Mutating a nanobody against an Acinetobacter BapA-like protein

The target is the biofilm-associated protein BapA-like prefix-like domain-containing protein from Acinetobacter, possibly a single domain of it.

Target sequence: MANVKIVSKKTHEILLEGQKDSLTLLEPSVVLLQVDIKDVNRIEKDGRNVKVTLKSGEVIIISDFFDSNGSGDSSKNTLAFENGLCI

Starting nanobody (VHH), numbered sequentially rather than by an antibody scheme: QVQLVESGGGLVQTGGSLRLSCAASGRTSSIILLGWFRQAPGKEREFVSSIQWSSDQTFYANSVKGRFTISRDNAKNTVYLQMNSLKAEDTAVYYCAAKVTKSGPIRYAESYGYWGQGTQVTVSS

Predicted structure:
């Protein structure tokens, strides 16, 4: 599990926060994952989902991150790590 | 196409607890979120809590976090709101609401297309 904060891009409200290993995005959001990018092994697209695998072996699934049509990596959402880096 | 029936409201003392129920019927497979709004006299409806129909992902207003718990019974197509540590400020009509579209913010009443009749919760000292 990792500490996560989901912030609505439309309302700027925190929609959800806490220790999560799986979550689903229901509106355009910024996902703030409290993980240093140096601790990330890989970030993968899996259908519409993002799979973040940490060097510890922990996995965080962010569902419905990409647009539903699957063409390219189009998304209304943003994934951010500690140090403010990533898409 | 979705019908929602609330129950469980009532009168309770400050610090007490109540459990609200919302039974959904009709085209329940179209529901994305099922949850609760409340409206006190002279105020606009405000978001309280919702739960994703296809999972157990939950959302709460800041004013109720840690005191209210939303849960779902898939077999009964029913959502529950366990309200603990009730305060006078929680006095309101509580409405069950269903969001069946992916558009619109999940905390806005305008994003929800189906509504119950409401159940009164009154918290007295």
């Amino acid at each position: 599990m990792a500490n996560v904060k989901i912030v609505s891009k439309k309302t700027h409200e925190i929609l959800l926060e806490g220790q999560k290993d799986s979550l689903t995005l229901l509106e355009p959001s910024v996902v703030l994952l409290q993980v240093d990018i140096k601790d990330v092994n890989r970030i993968e697209k899996d259908g519409r989902n993002v799979k973040v695998t940490l060097k510890s072996g922990e996995v965080i699934i962010i569902s419905d991150f990409f647009d539903s049509n699957g063409s390219g990596d189009s998304s209304k959402n943003t994934l951010a790590f500690e140090n403010g880096l990533c898409i | 196409q979705v019908q929602l029936v609330e129950s469980g409201g009532g009168l309770v003392q400050t610090g007490g607890s109540l459990r609200l129920s919302c039974a959904a019927s009709g085209r329940t497979s179209s529901i994305i979120l099922l949850g609760w709004f409340r409206q006190a006299p002279g105020k606009e409806r405000e978001f309280v809590s919702s739960i994703q129909w296809s999972s157990d992902q939950t959302f709460y207003a800041n004013s109720v976090k840690g005191r209210f718990t939303i849960s779902r019974d898939n077999a009964k197509n029913t959502v529950y709101l366990q309200m603990n540590s009730l305060k006078a400020e929680d006095t309101a009509v509580y409405y069950c609401a269903a969001k069946v579209t992916k558009s619109g913010p999940i905390r806005y009443a305008e994003s929800y297309g189906y509504w119950g009749q409401g159940t009164q919760v009154t918290v007295s000292s």

Nothing here was measured: all structures and binding effects are computational predictions.

1. Does T58I, in the binder's CDR2, make the association with the target less stable? Result: No, predicted stability is about the same. Threonine only grazes target L16, and isoleucine does likewise. Replacing a hydroxyl with hydrocarbon could help against a leucine, but this side chain seems too peripheral for its chemistry to matter. The starting design remains the current lead.

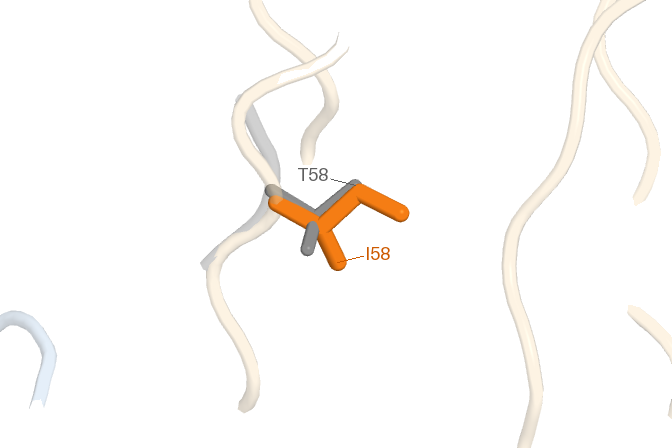
T58I, with no target residue near enough to draw; in the close-ups the old side chain is gray, the new one orange and target residues blue. These views use one predicted model apiece and draw its polar contacts as dashes; the description keeps to bonds found in a majority of the models.

2. How does F59W, at the next position in CDR2, look for binding? Result: Very poor; predicted binding deteriorates sharply. The binder's F59 rests against target L15, L16 and L26, a hydrophobic patch well suited to a phenyl ring. With tryptophan, the binder can no longer be placed reliably on the target. The larger indole may simply not fit among these leucines, and F59 stays.

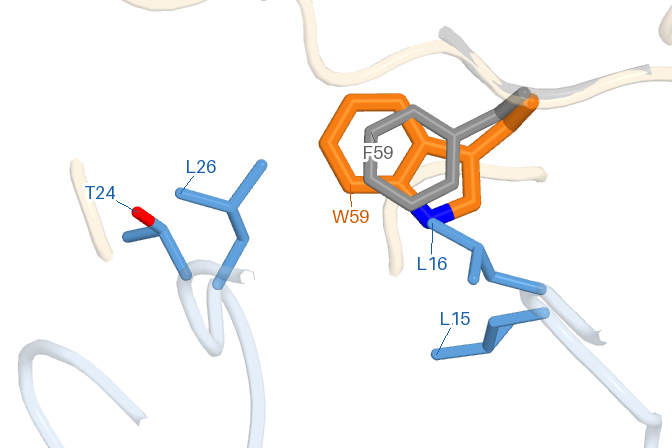
F59W overlaid on the starting pose, with target L15, L16, T24 and L26.

3. How would Q52E, also in CDR2, change the interaction with the target? Result: It would be expected to weaken it greatly. The binder's Q52 lies against target L26, while the mutant has no dependable bound structure. Glutamate has almost the shape of glutamine, so charge is the likely trouble: a carboxylate beside a leucine gives up water and gets nothing in return. The mutation is dropped.

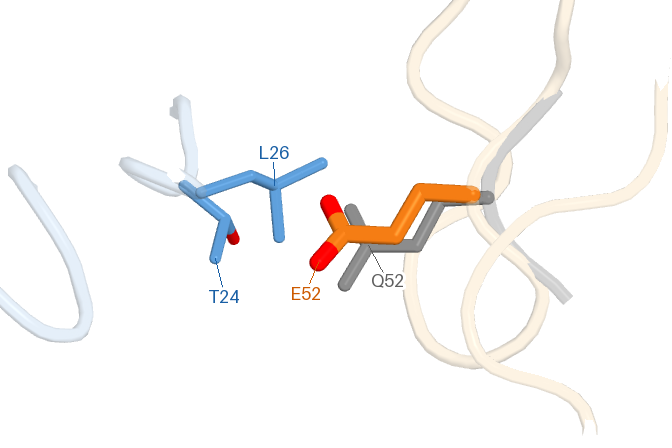
Q52E overlaid on the starting pose, with target T24 and L26.

4. Does I32G, in CDR1, destabilize the complex? Result: Yes, the predicted association becomes far less stable. The binder's I32 only brushes target L26, yet with glycine the binding arrangement becomes uncertain. So light a contact does not explain so large a loss. Isoleucine may help hold the binder's loops in shape, a job that flexible glycine would do badly. I32 is kept.

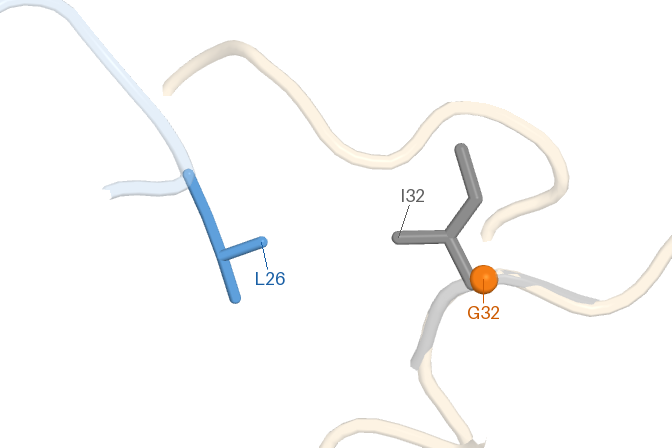
I32G overlaid on the starting pose, with target L26.

5. How does Y108H, in CDR3, look for binding? Result: Promising: predicted binding improves. Tyrosine leans on target T11, whereas histidine makes only light contact with T11 and E13. Nearby, the binder's R107 gains contact with target E13, and its P105 loses contact with target K10. The smaller ring may let CDR3 settle better against this polar loop, though the contacts give no clear cause. The Y108H mutant becomes the current lead.

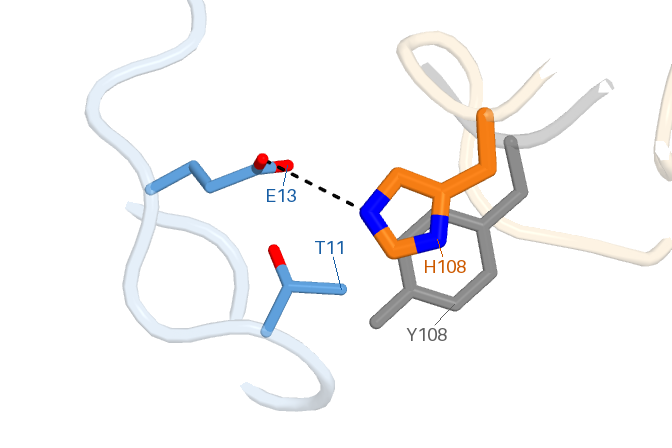
Y108H with target T11 and E13.

6. How would I32F, back in CDR1, change the interaction? Result: It would weaken it severely, according to the prediction. A larger hydrophobic side chain might seem a way to build on isoleucine's faint contact with target L26, but the mutant finds no well-defined position on the target. Since glycine also fares badly, this site probably needs something close to isoleucine's size and shape. The current lead is unchanged.

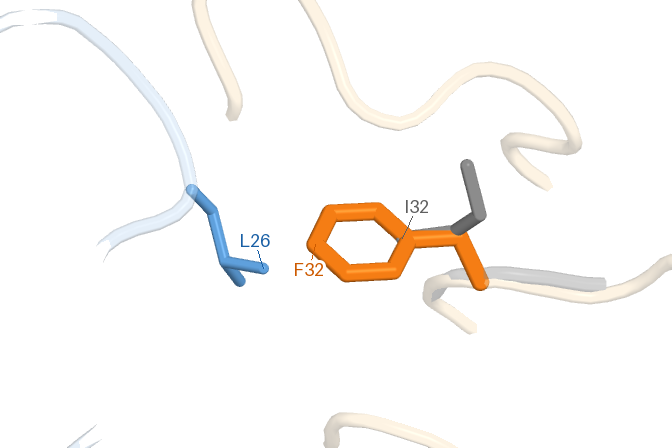
I32F overlaid on the lead's pose, with target L26.

7. Does Q57L, in CDR2, make the association less stable? Result: Yes, much less stable in the model. The binder's Q57 sits against target L16 and hydrogen-bonds to the backbone of target T24, in a strand. Leucine could supply hydrophobic contact, but its side chain cannot form that bond, and no trustworthy complex emerges. This suggests that the amide helps fix CDR2 on the strand. Q57 stays.

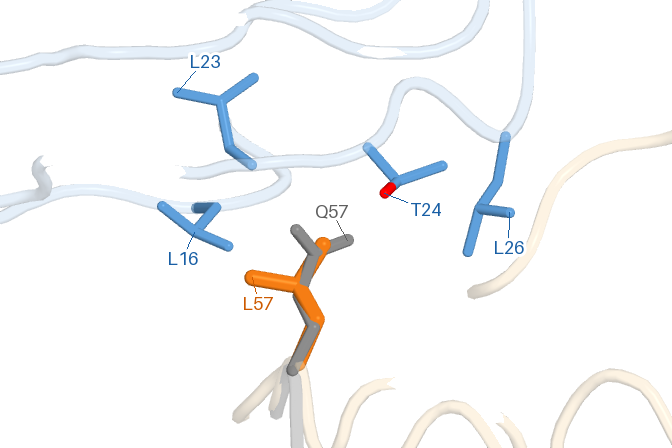
Q57L overlaid on the lead's pose, with target L16, L23, T24 and L26.

8. How does the same substitution elsewhere in CDR2, Q52L, look for binding? Result: Favorable, with stronger binding predicted. In the current lead, the binder's Q52 contacts target T24 and L26 without a hydrogen bond to either. Leucine keeps these contacts, and the binder's Q57 now also reaches target L23. Taken with the glutamate result, this points to a site that prefers a nonpolar side chain, which is cheaper to bury against L26. Q52L/Y108H is now the current lead.

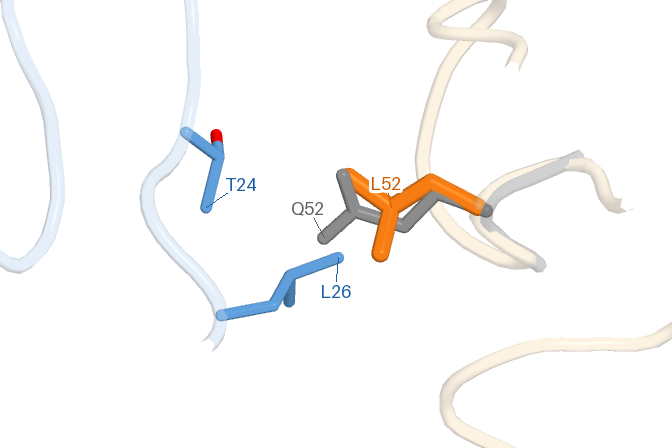
Q52L with target T24 and L26.

9. How would R107E, in CDR3, change the interaction with the target? Result: It is predicted to weaken it drastically. The binder's R107 runs alongside target E13 and L15 and hydrogen-bonds to the backbone of I14 and L15. With glutamate, the bound arrangement is unresolved. A plausible reason is that the new negative charge is repelled by E13 and poorly accommodated beside L15. The mutation is not kept.

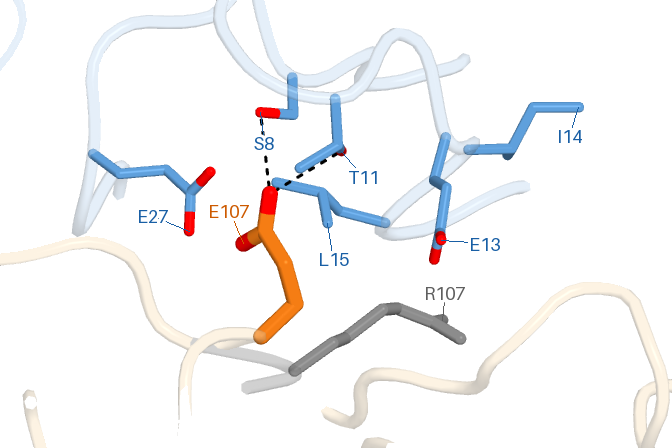
R107E with target S8, T11, E13, I14, L15 and E27.

10. Does R107Y, an uncharged replacement at that position, destabilize the complex? Result: Yes, computed stability falls a long way. Arginine's contacts with target E13, I14 and L15 again give way to a complex that cannot be modelled with any assurance. Charge repulsion cannot be the reason this time. A broad, rigid ring may fit badly where arginine's flexible chain lies, and the current lead stands.

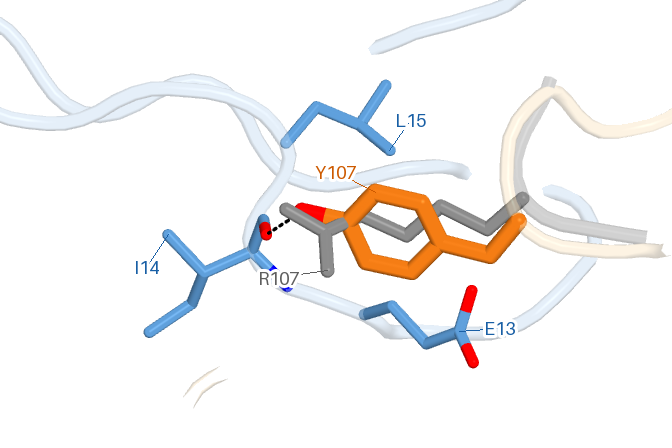
R107Y with target E13, I14 and L15.

11. How does R107L look for binding? Result: Encouraging: modelled binding improves. Leucine gives up arginine's hydrogen bonds to the target backbone but still lies against E13 and L15. Meanwhile, the binder's H108 gains a hydrogen bond to target E13, and its K102 is no longer close to the like charge of target R48. Arginine's charge and hydrogen bonds are evidently dispensable. A compact aliphatic side chain seems to suit L15 in a way that glutamate and tyrosine do not, and may free E13 for histidine. Q52L/R107L/Y108H becomes the current lead.

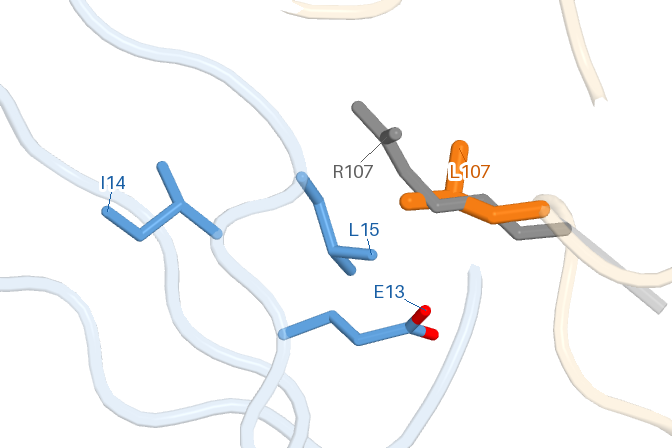
R107L with target E13, I14 and L15.

12. How would I106K, one step along CDR3, change the interaction? Result: It would be expected to weaken it badly. The binder's I106 nestles against target L15 and L26, while its backbone hydrogen-bonds to target E27. Lysine might in principle pair with E27, yet the mutant has no convincing bound position. The side chain appears to belong to the leucine patch, where a charge would be costly to bury. I106 is retained.

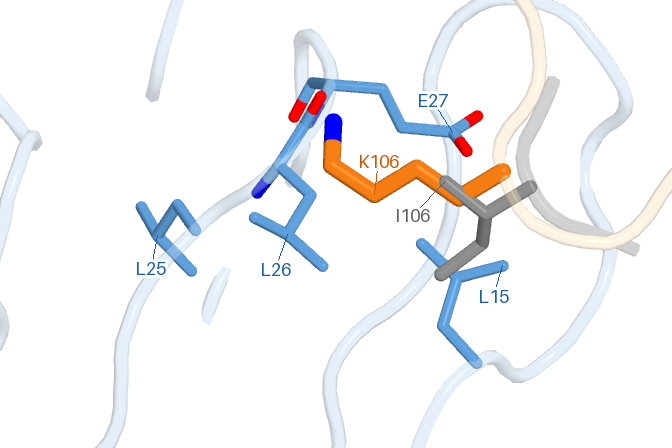
I106K overlaid on the lead's pose, with target L15, L25, L26 and E27.

13. Does H108A, in CDR3, make the association less stable? Result: Yes, it is predicted to become less stable. Histidine hydrogen-bonds to target E13, whereas alanine keeps no consistent contact with the target. The binder's K102 also returns to the vicinity of target R48. The earlier gain from replacing tyrosine is therefore unlikely to reflect a simple preference for smallness: in this design, a side chain that can reach E13 seems useful. H108 stays.

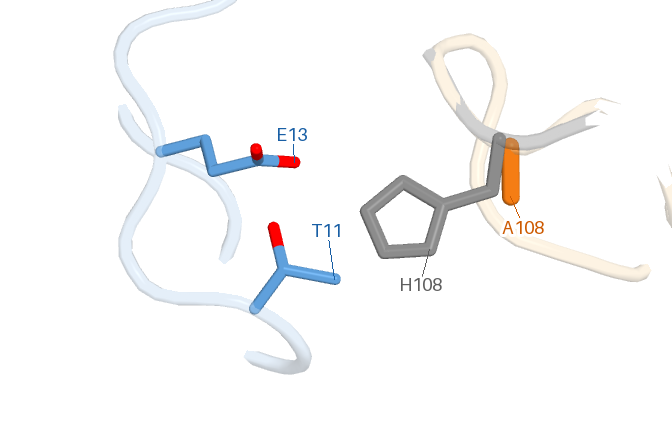
H108A with target T11 and E13.

14. How does K102Y, earlier in CDR3, look for binding? Result: Poor; predicted binding deteriorates. Lysine and tyrosine both just skim target L26, so the contacts do not account for the loss. Removing the positive charge might look attractive given its approach to target R48 in some designs, but that approach is already absent from the current lead. K102 is kept.

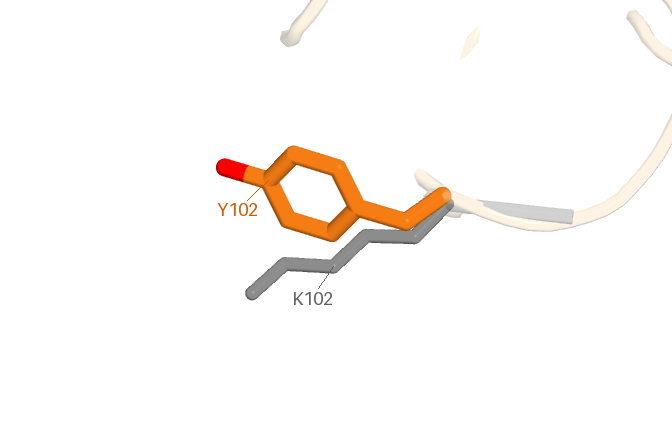
K102Y, with no target residue near enough to draw.

15. How would F59I, in CDR2, change the interaction with the target? Result: It would weaken it greatly in the model. Phenylalanine spans target L15, L16 and L26, while isoleucine loses L16 and only glances off L15 and L26. The side chain is still hydrophobic, but it is apparently too short to cover the patch. The mutation is set aside.

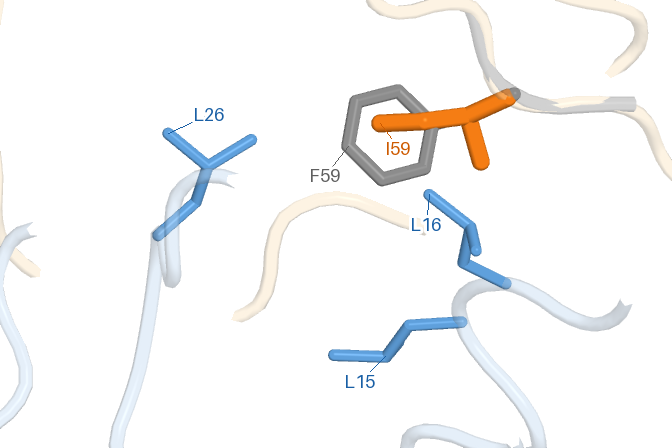
F59I with target L15, L16 and L26.

16. Does F59L destabilize the complex? Result: Yes, predicted stability drops steeply. Leucine branches at the same carbon as phenylalanine, yet the contacts with target L15, L16 and L26 give way to an uncertain binding arrangement. With tryptophan, isoleucine and leucine all faring much worse, the patch seems to select for the size and flat shape of a phenyl ring. F59 remains in the current lead.

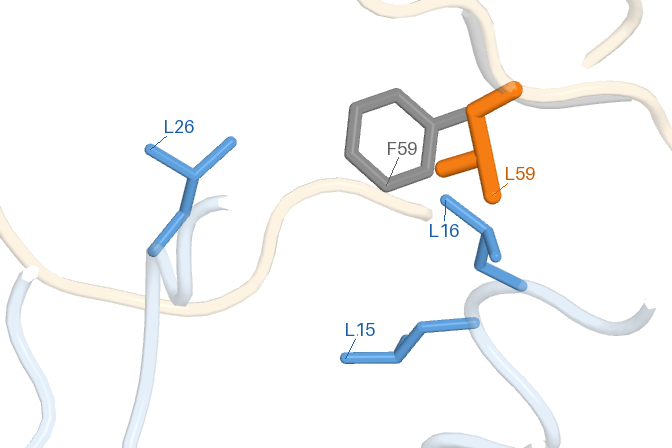
F59L overlaid on the lead's pose, with target L15, L16 and L26.

17. How does P105Y, in CDR3, look for binding? Result: Very unfavorable, with far weaker binding predicted. Proline rests on target T11, whereas tyrosine contacts K10 and E27 instead. The binder's I106 loses its contact with target L15, and its K102 forms a salt bridge with target D64 while again coming close to R48. Swapping a rigid proline for a bulky ring probably shifts the loop, and the new contacts do not make up for the disturbance. P105 stays.

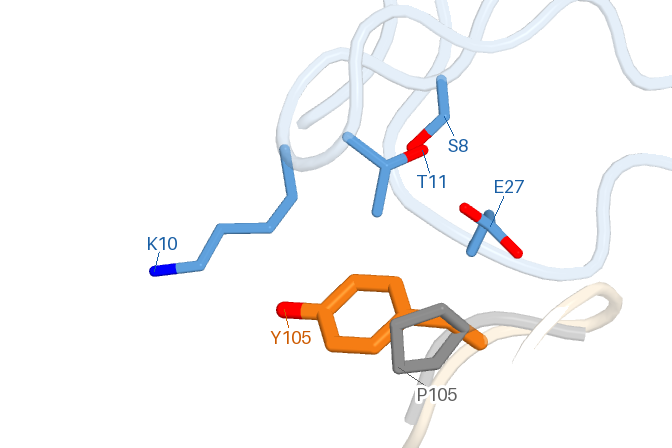
P105Y with target S8, K10, T11 and E27.

18. How would Q57D, in CDR2, change the interaction? Result: It is predicted to weaken it severely. In the current lead, the binder's Q57 contacts target L16, L23 and T24 and hydrogen-bonds to the T24 backbone. The aspartate mutant cannot be positioned with confidence. Aspartate is shorter and charged, and like leucine it has no side-chain hydrogen-bond donor. Both results suggest a need for glutamine's reach and neutral amide, so Q57 is kept.

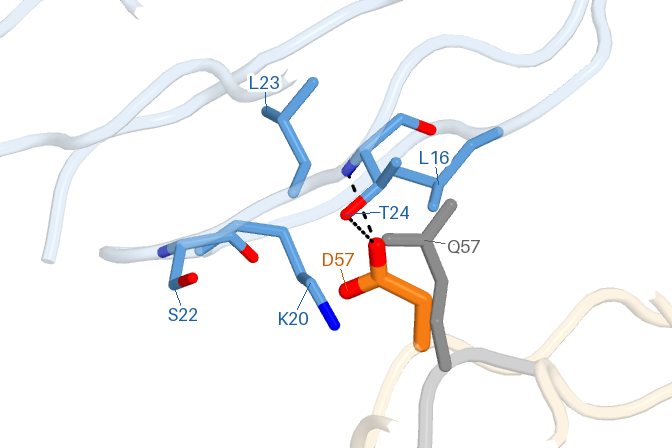
Q57D with target L16, K20, S22, L23 and T24.

19. Does T58F, in CDR2, make the association less stable? Result: No, computed stability is about the same. Phenylalanine, like threonine, has only a passing contact with target L16. As with isoleucine, the extra hydrophobic bulk achieves little, which suggests that this side chain points largely away from the interface. The current lead does not change.

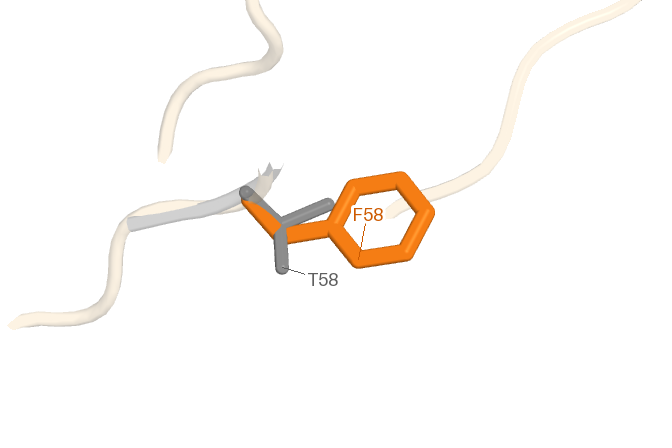
T58F, with no target residue near enough to draw.

The best design overall is Q52L/R107L/Y108H. It is predicted to bind far better than the starting nanobody, and its interface is modelled with confidence.

Final sequence: QVQLVESGGGLVQTGGSLRLSCAASGRTSSIILLGWFRQAPGKEREFVSSILWSSDQTFYANSVKGRFTISRDNAKNTVYLQMNSLKAEDTAVYYCAAKVTKSGPILHAESYGYWGQGTQVTVSS

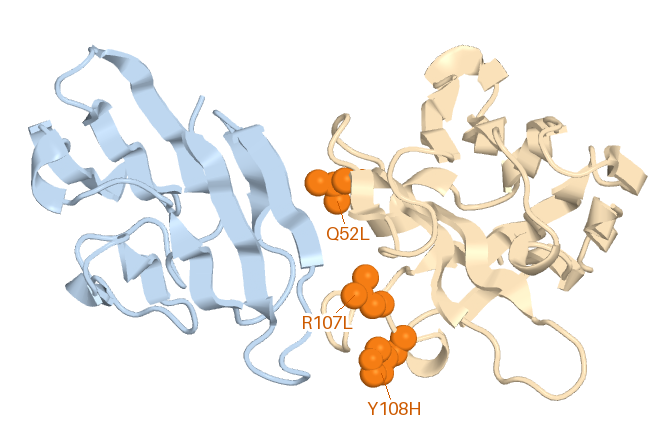
The final complex, with the target pale blue, the binder pale orange and the side chains that differ from the start as orange spheres.

What does this target want from a binder? The predictions favor well-fitted hydrophobic cover for target L15, L16 and L26. The binder supplies it with phenylalanine at 59, isoleucine at 106 and leucines at 52 and 107, along with L33, which contacts L26 but is not mutated here. Shape appears to count as much as hydrophobicity, since larger and smaller replacements at 59 and tyrosine at 107 are all strongly disfavored.

Around that patch, the predictions favor specific hydrogen bonds: binder Q57 to the backbone of target T24, binder H108 to target E13, and the backbone of binder I106 to target E27. They also favor keeping the binder's P105 against target T11, and keeping its I32 and K102 despite their slight contact with the target. Binder position 58 tolerates isoleucine or phenylalanine but gains nothing from either.

The changes to avoid, on these predictions, are a negative charge at binder positions 52, 57 or 107, a positive charge at 106, loss of the amide at 57, trimming 108 to alanine, and a bulky ring at 32, 102 or 105.